Scientist: The target is a bacterial ribosomal protein eL8/eL30/eS12/Gadd45 domain-containing protein: MMGNQRISALRILGLAKRAGAVAAGTGSVRRAIQEGEALLILMAEDASSVQMNKIRNTNDDESIPRVTLGDRATLGSALGMAELSAVAVTRSSFADRLVEELLGSQGGCSTNALEA

The starting nanobody, numbered sequentially along its chain, is: EVQLLESGGGEVQPGGSLRLSCAASGFEISSYAVSWYRQAPGKQREWVSTIAVKDNTFYAESVKGRFTISRDNAKNTLYLQMSSLRAEDTAVYYCAKFKGEGTISVDEGDLEFYWGQGTLVTVKP

Backbone model:
């Protein structure tokens, strides 16, 4: 089901927050990028162009992958926080799980979300 | 025009090794995250590994510790070094580049990739 990947990814993100493996909020994400700690960036689909540009300008040449996951309310709720435009994952075990969860079924159907 | 051409597949014994190559054209491989996917007979295509612009690497749990993704920017070529191969690694392997410019959305089904033609890896029983 199309929503299960999103739900599973949000649960993994919540686990990562509790493990101290995330930077939550645009400012914290930018600092994690600058300090070389960010491995994966999750953006809310309704993040403003201002917020997106702040992240993009700090993430020169898209060196750290960015994936869109949920809206700001959903992203914040997964972490037990208010609305968030961005989260960075800072530990490789969680980053690998999230990428596999978010991208794995996409490749299985090559364009399964488009084709469904 | 973005093109991706995989090579290096073949038959191996369990525990064997192979190195797959993906020659890229139409973009600078150093400037994008690029990935390997695989598709076993009768199964959905599944993600294997990604290498990001600054060589940060990501691996599926099923291949972690056995496969190594890398690239040679001078040759514009992506590699997958596979070792400790198992029967479940039998698949057609594809390299992939996301068509968008740095953001991948999973919510609206707008993930589209450039794909190569694939190279077959067969791990004998």
């Amino acid at each position: 089901m199309m929503g299960n990947q999103r739900i599973s990814a949000l649960r993994i993100l919540g686990l990562a927050k509790r493990a101290g493996a995330v930077a939550a909020g645009t400012g914290s994400v930018r600092r994690a990028i600058q300090e070389g700690e960010a491995l994966l960036i999750l953006m809310a689909e309704d993040a403003s162009s201002v917020q997106m540009n702040k992240i993009r300008n700090t993430n020169d040449d898209e060196s750290i992958p960015r994936v869109t996951l949920g809206d700001r309310a959903t992203l914040g709720s997964a972490l037990g926080m208010a609305e968030l435009s961005a989260v960075a994952v800072t530990r490789s075990s969680f980053a690998d799980r999230l990428v596999e969860e978010l991208l794995g079924s996409q490749g299985g159907c090559s364009t399964n979300a488009l084709e469904a | 025009e973005v093109q991706l051409l995989e090579s290096g597949g073949g038959e191996v014994q369990p525990g064997g090794s192979l190195r797959l190559s993906c020659a890229a054209s139409g973009f600078e491989i150093s400037s994008y995250a690029v990935s390997w996917y695989r598709q076993a007979p009768g199964k959905q295509r599944e993600w294997v590994s990604t290498i990001a612009v600054k060589d940060n690497t990501f691996y599926a749990e099923s291949v972690k510790g056995r496969f190594t993704i890398s690239r040679d920017n001078a040759k514009n070529t992506l590699y997958l070094q596979m070792s400790s191969l198992r029967a479940e690694d039998t698949a057609v392997y594809y390299c992939a580049k996301f068509k968008g410019e740095g953001t991948i959305s999973v919510d609206e089904g707008d993930l589209e990739f450039y794909w190569g033609q694939g190279t077959l890896v067969t791990v004998k029983p």

Colleague: Every structure and effect on binding here is computed by a prediction model, not measured.

Scientist: The first trial changes the binder's CDR3 with Thr103 to Val and Val106 to Ile. Thr103 hydrogen-bonds to target Arg66, and Val106 rests against target Leu102. How does the pair change affinity?

Colleague: Predicted affinity is about the same, so the starting design remains the running best. Val103 trades the hydrogen bond for packing against Arg66, while Ile106 reaches target Val67 as well as Leu102. Binder Phe58 loses contact with target Leu39. Valine has threonine's shape without its hydroxyl, so that bond may be dispensable, though the substitutions could offset each other.

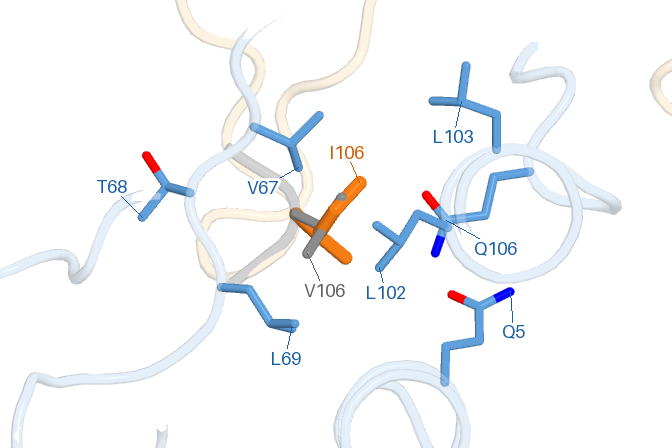
Val106 to Ile near target Val67 and Leu102, with the old side chain gray, the new one orange and target residues blue. Only one of the repeated predictions is pictured each time, with dashes for its possible hydrogen bonds; a bond that most other predictions lack is treated as absent in the text.

Scientist: Next come Thr103 to Glu and Ile104 to Leu. Beside Thr103's bond to target Arg66, Ile104 pairs its backbone with target Arg66 and Thr68 and contacts target Val67 and Leu103. What is the impact on binding strength?

Colleague: Predicted binding strength decreases, and both are dropped. Glu103 forms a salt bridge with Arg66, and binder Gly102 gains a backbone hydrogen bond to target Glu62. Leu104 keeps Arg66 and Val67 and meets target Pro65, but loses Thr68 and Leu103. Side chains branched at the beta carbon, like threonine and isoleucine, favor an extended backbone, so replacing both may loosen the strand pairing.

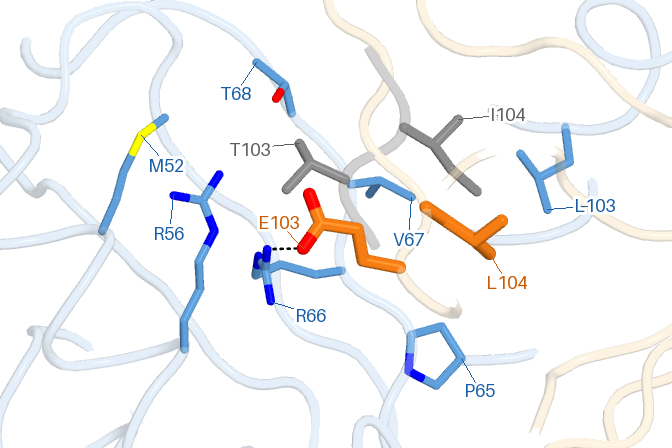
Thr103 to Glu and Ile104 to Leu beside target Pro65, Arg66, Val67 and Thr68.

Scientist: Leu111 in CDR3 lies against target Leu103. Is Leu111 to Val affinity-enhancing, affinity-reducing or neutral?

Colleague: Neutral, by prediction, and the running best stands. The shorter valine has no stable contact with the target, which suggests that leucine's contact contributes little.

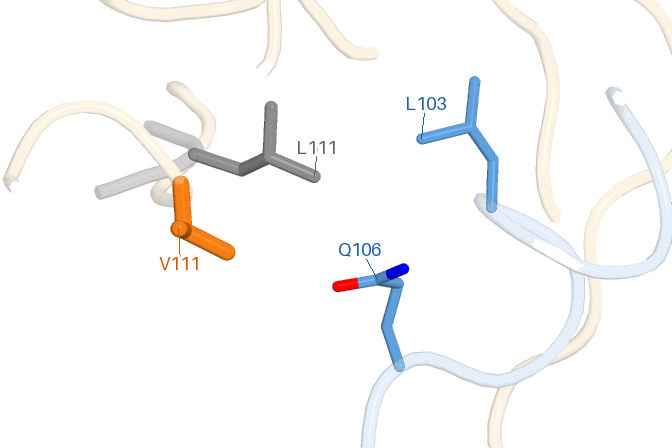
Leu111 to Val with target Leu103 and Gln106.

Scientist: Take Val53 to Leu and Asn56 to Val in CDR2, with Gly109 to Leu in CDR3. Val53 contacts target Ser63, Asn56 grazes target Ser63 and Ile64, and Gly109 has no lasting partner. Where does this variant stand against the running best?

Colleague: Behind it in predicted binding, so none is kept. The binder shifts, with Leu53 against target Glu62 and Ser63, Val56 just brushing Ser63, and Leu109 still unengaged. Extra hydrophobic bulk may suit that polar loop poorly, or CDR3 may need glycine's flexibility, but the effects can't be separated.

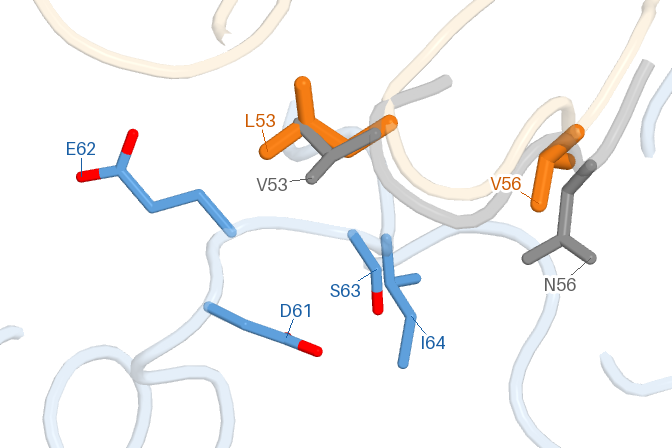
Val53 to Leu and Asn56 to Val along target Asp61, Glu62, Ser63 and Ile64.

Scientist: Asp107 in CDR3 forms a salt bridge with target Arg6 but sits near the like charge of target Glu45. Does Asp107 to Tyr weaken or strengthen binding?

Colleague: Neither; modelled binding is steady, and Asp107 stays. In a shifted pose, tyrosine lies against target Arg6 and Thr68. Binder Trp47 gains target Leu103, while Phe58 loses target Leu39 and Ile104 loses its backbone bond to target Arg66. New packing and relief from repulsion may balance the lost salt bridge and other contacts.

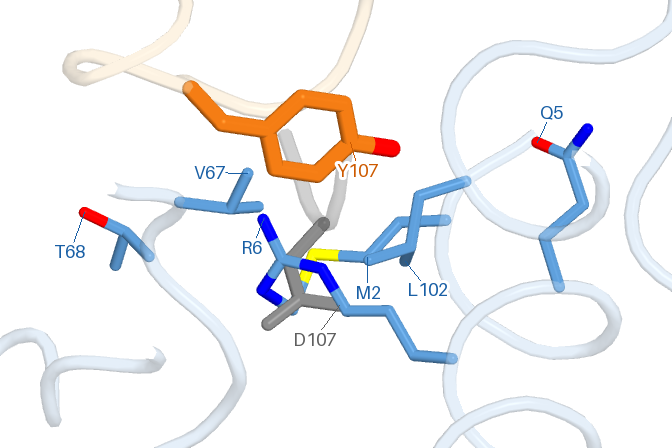
Asp107 to Tyr near target Arg6 and Thr68, with the old binder laid onto the new pose.

Scientist: Now Phe58 to Trp, Val106 to Ile and Gly109 to Ala. Phe58, in CDR2, nestles among target Leu39, Pro65, Ala95 and Val99. Val106 touches target Leu102, and Gly109 holds no contact. How does affinity change?

Colleague: Predicted affinity falls sharply, and all three are discarded. The binder can't be placed reliably, so there are no new contacts to read. I suspect tryptophan is too large for that hydrophobic patch, since Ile106 is tolerated in the first trial, but losing Gly109 could also matter.

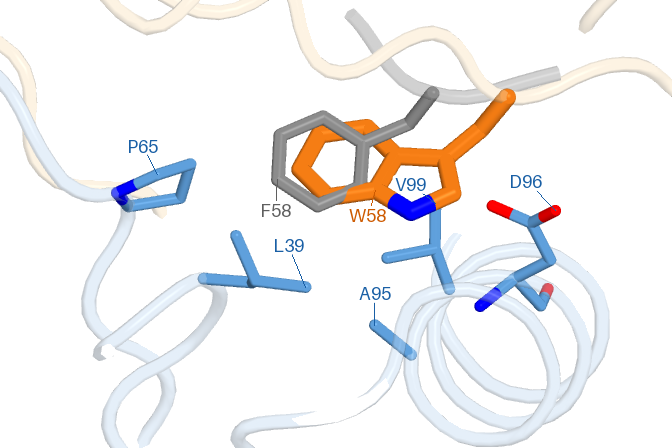
Phe58 to Trp among target Leu39, Pro65, Ala95 and Val99.

Scientist: Thr57 in CDR2 skims target Asp96, and Gly102 in CDR3 skims target Glu62. What do Thr57 to Asn and Gly102 to Asn do to binding strength?

Colleague: Computed strength is essentially unaffected, so neither is adopted. The pose moves, Asn57 still only skims Asp96, and Asn102 settles against Glu62. Binder Trp47 picks up target Leu103 as Phe58 leaves target Leu39, perhaps an even exchange.

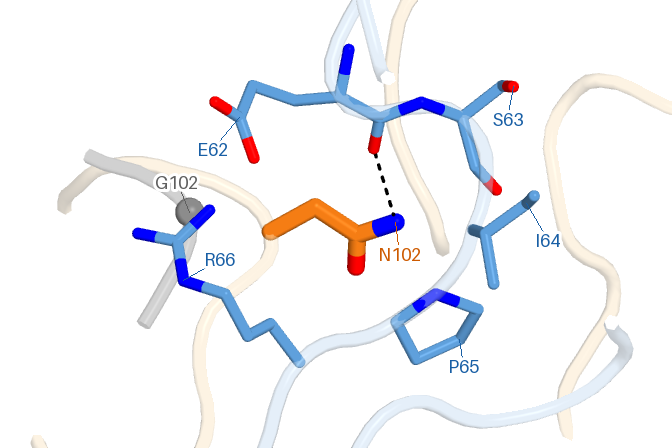
Gly102 to Asn beside the target stretch from Glu62 to Arg66.

Scientist: Ala52 in CDR2 sits on target Pro65, and Leu111 on target Leu103. How would you classify Ala52 to Gly with Leu111 to Val?

Colleague: As strongly affinity-reducing in the prediction, so the running best is unchanged. No dependable bound arrangement emerges. Because Val111 alone is neutral, Gly52 is the likely cause, by itself or in combination. It removes the methyl group that meets Pro65 and may make CDR2 too flexible.

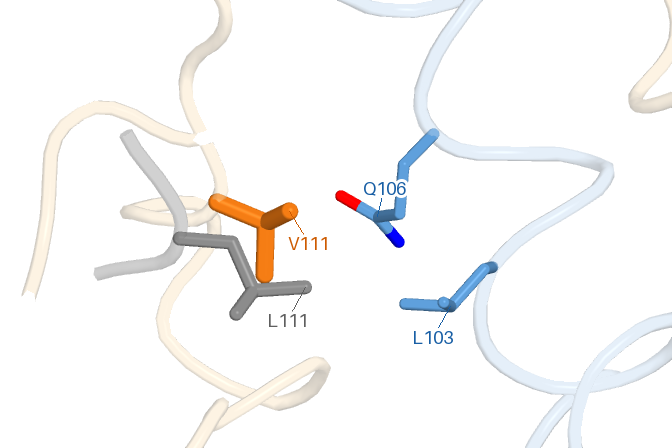
Leu111 to Val near target Leu103 and Gln106.

Scientist: Where does Thr103 to Glu stand on its own, replacing the threonine that hydrogen-bonds to target Arg66?

Colleague: Behind the running best in predicted binding, so threonine stays. Glutamate makes the salt bridge to Arg66, while binder Phe58 loses target Leu39. With valine tolerated here, a compact branched shape seems to matter more than complementary charge. This substitution could also explain the second trial, leaving Leu104's own effect unknown.

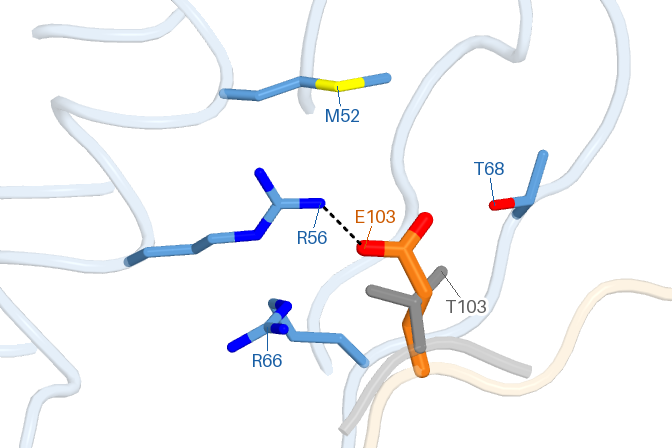
Thr103 to Glu with target Met52, Arg56, Arg66 and Thr68.

Scientist: Ala33 in CDR1 makes no consistent contact with the target. Does Ala33 to Leu weaken or strengthen binding?

Colleague: It strengthens predicted binding and becomes the running best. Leucine reaches target Pro65, and binder Thr103 gains contact with target Val67. The longer hydrophobic side chain probably fills space beside the proline ring that alanine leaves empty.

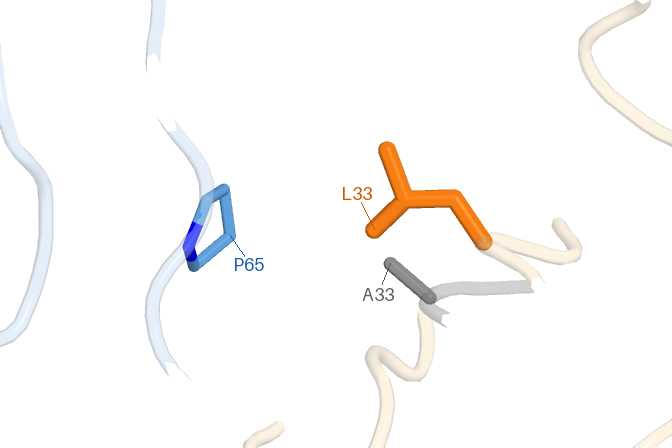
Ala33 to Leu beside target Pro65.

Scientist: On that design come Gly102 to Asn and Val106 to Phe. Gly102 lightly touches target Glu62 and Arg66, and Val106 meets target Leu102. How does the pair change affinity?

Colleague: It is predicted to raise it, and both join the running best. Asn102 only grazes Arg66, while Phe106 lies against target Val67 and Leu103. Binder Phe98 also gains target Leu103, though Thr103 loses Val67. The aromatic ring plausibly covers this hydrophobic surface better than valine or isoleucine. Asn102 appears earlier in a neutral pair, which points toward Phe106 without isolating it.

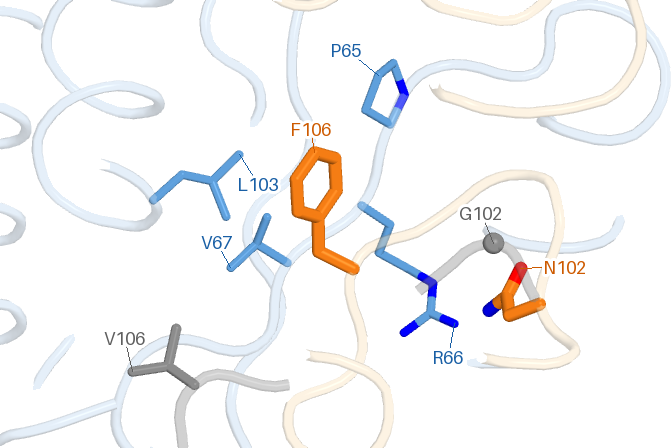
Val106 to Phe and Gly102 to Asn near target Arg66, Val67 and Leu103, with the old binder laid onto the new pose.

Scientist: Next are Asn56 to Ile, Ser105 to Asp and Asp107 to Ser. Asn56 brushes target Ile64, Ser105 in CDR3 has no regular partner, and Asp107 now only grazes target Thr68. What happens to binding strength?

Colleague: Computed strength increases, and all three are carried forward. Ile56 packs against Ile64, Asp105 skims Thr68, and Ser107 contacts target Glu45. Binder Asn102 now pairs backbones with target Arg66, and Phe106's backbone bonds to target Arg6. A hydrophobic partner for Ile64 and a neutral one for Glu45 both make sense, but no single substitution can take the credit.

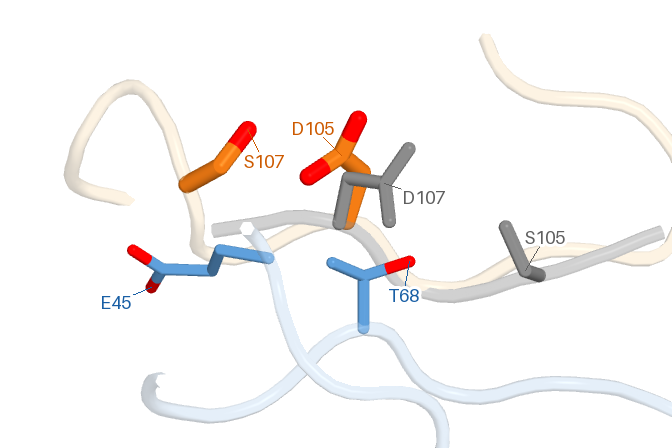
Asp107 to Ser and Ser105 to Asp near target Glu45 and Thr68, with the old binder laid onto the new pose.

Scientist: Ser31 in CDR1 holds no target contact, and Phe113 in CDR3 just reaches target Gln106. How do you classify Ser31 to Lys with Phe113 to Leu?

Colleague: Affinity-reducing, as modelled, so both are left out. Lys31 remains unengaged, and Leu113 grazes the target's Ala113. Binder Lys64 adds packing against target Asp96, but Phe106 loses target Val67. CDR3 may be disturbed indirectly, though the substituted residues' own contacts don't explain the decline.

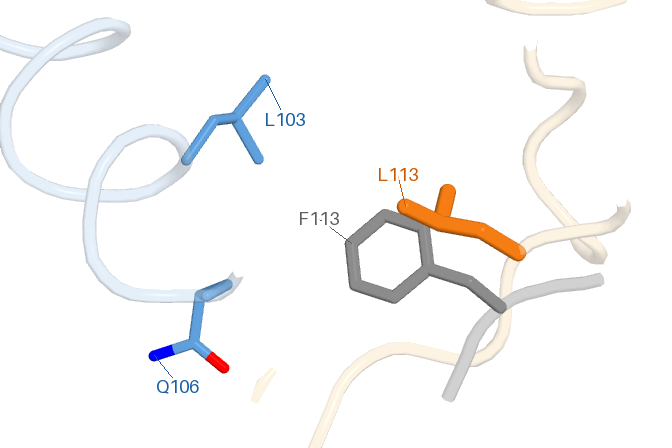
Phe113 to Leu with target Leu103 and Gln106.

Scientist: In the running best, Val53 no longer holds a contact with the target. Where does Val53 to Ala stand?

Colleague: About level in predicted binding, so valine stays. Alanine faintly touches target Ser63, and binder Phe106 loses its backbone bond to target Arg6. Position 53 seems to contribute little in this pose.

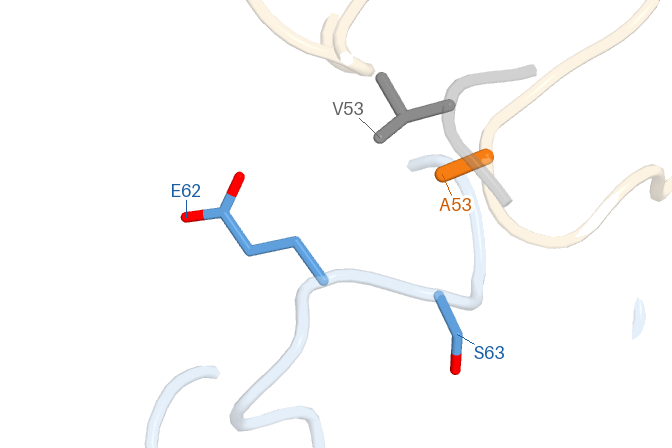
Val53 to Ala beside target Glu62 and Ser63.

Scientist: Tyr59 in CDR2 hydrogen-bonds through its backbone to target Asp96. Does Tyr59 to Phe weaken or strengthen binding?

Colleague: Neither is expected, and tyrosine is retained. Phe59 keeps the backbone bond, so the hydroxyl appears unnecessary. Binder Lys54 and Lys64 gain packing against target Asp61 and Asp96, respectively, without evident benefit.

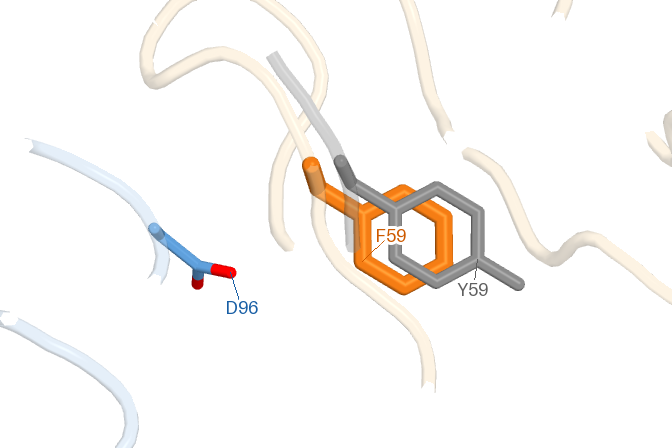
Tyr59 to Phe beside target Asp96.

Scientist: Which design is best overall?

Colleague: The one carrying Ala33 to Leu, Asn56 to Ile, Gly102 to Asn, Ser105 to Asp, Val106 to Phe and Asp107 to Ser. Its predicted binding is far better than the starting design's, and its interface is confidently modelled. Its sequence is: EVQLLESGGGEVQPGGSLRLSCAASGFEISSYLVSWYRQAPGKQREWVSTIAVKDITFYAESVKGRFTISRDNAKNTLYLQMSSLRAEDTAVYYCAKFKGENTIDFSEGDLEFYWGQGTLVTVKP

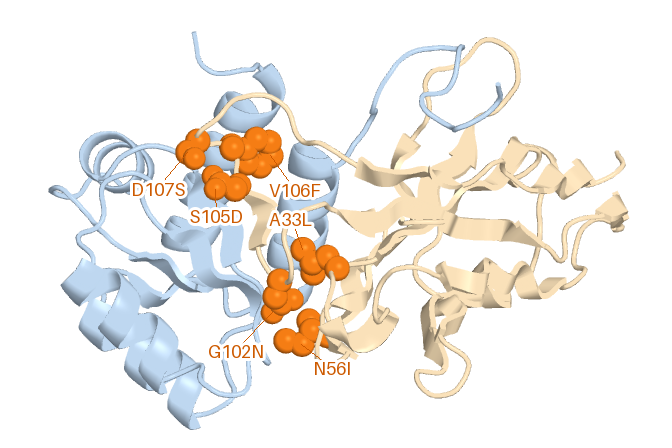
The whole final complex, with the target pale blue, the binder pale orange and side chains that differ from the start as orange spheres.

Scientist: What does this target want from a binder?

Colleague: The predictions favor a CDR3 that pairs backbones with the target strand from Arg66 to Thr68, through binder Asn102 and Ile104, with a compact branched residue at 103. They also favor hydrophobic cover around that strand. Binder Phe98, Ile104 and Phe106 share target Val67, Leu102 and Leu103, while Ala52, Ile56 and Phe58 cover target Ile64 and Pro65. Leucine at binder position 33, which reaches Pro65 when introduced, is the only gain traced to a single substitution. A small neutral residue at 107 appears to suit target Glu45.

Along the target helix, binder Tyr37 bonds to Leu103's backbone, Trp47 covers Val99, Glu100 and Leu103, and Lys64 forms a salt bridge with Asp96. The backbones of binder Tyr59 and Glu61 bond to target Asp96 and Glu100. Of these binder positions, only 59 is tested.

The predictions disfavor glutamate at binder position 103, despite its salt bridge. The largest losses accompany glycine at 52 and tryptophan at 58, each alongside other substitutions, so alanine and phenylalanine are the safer choices there.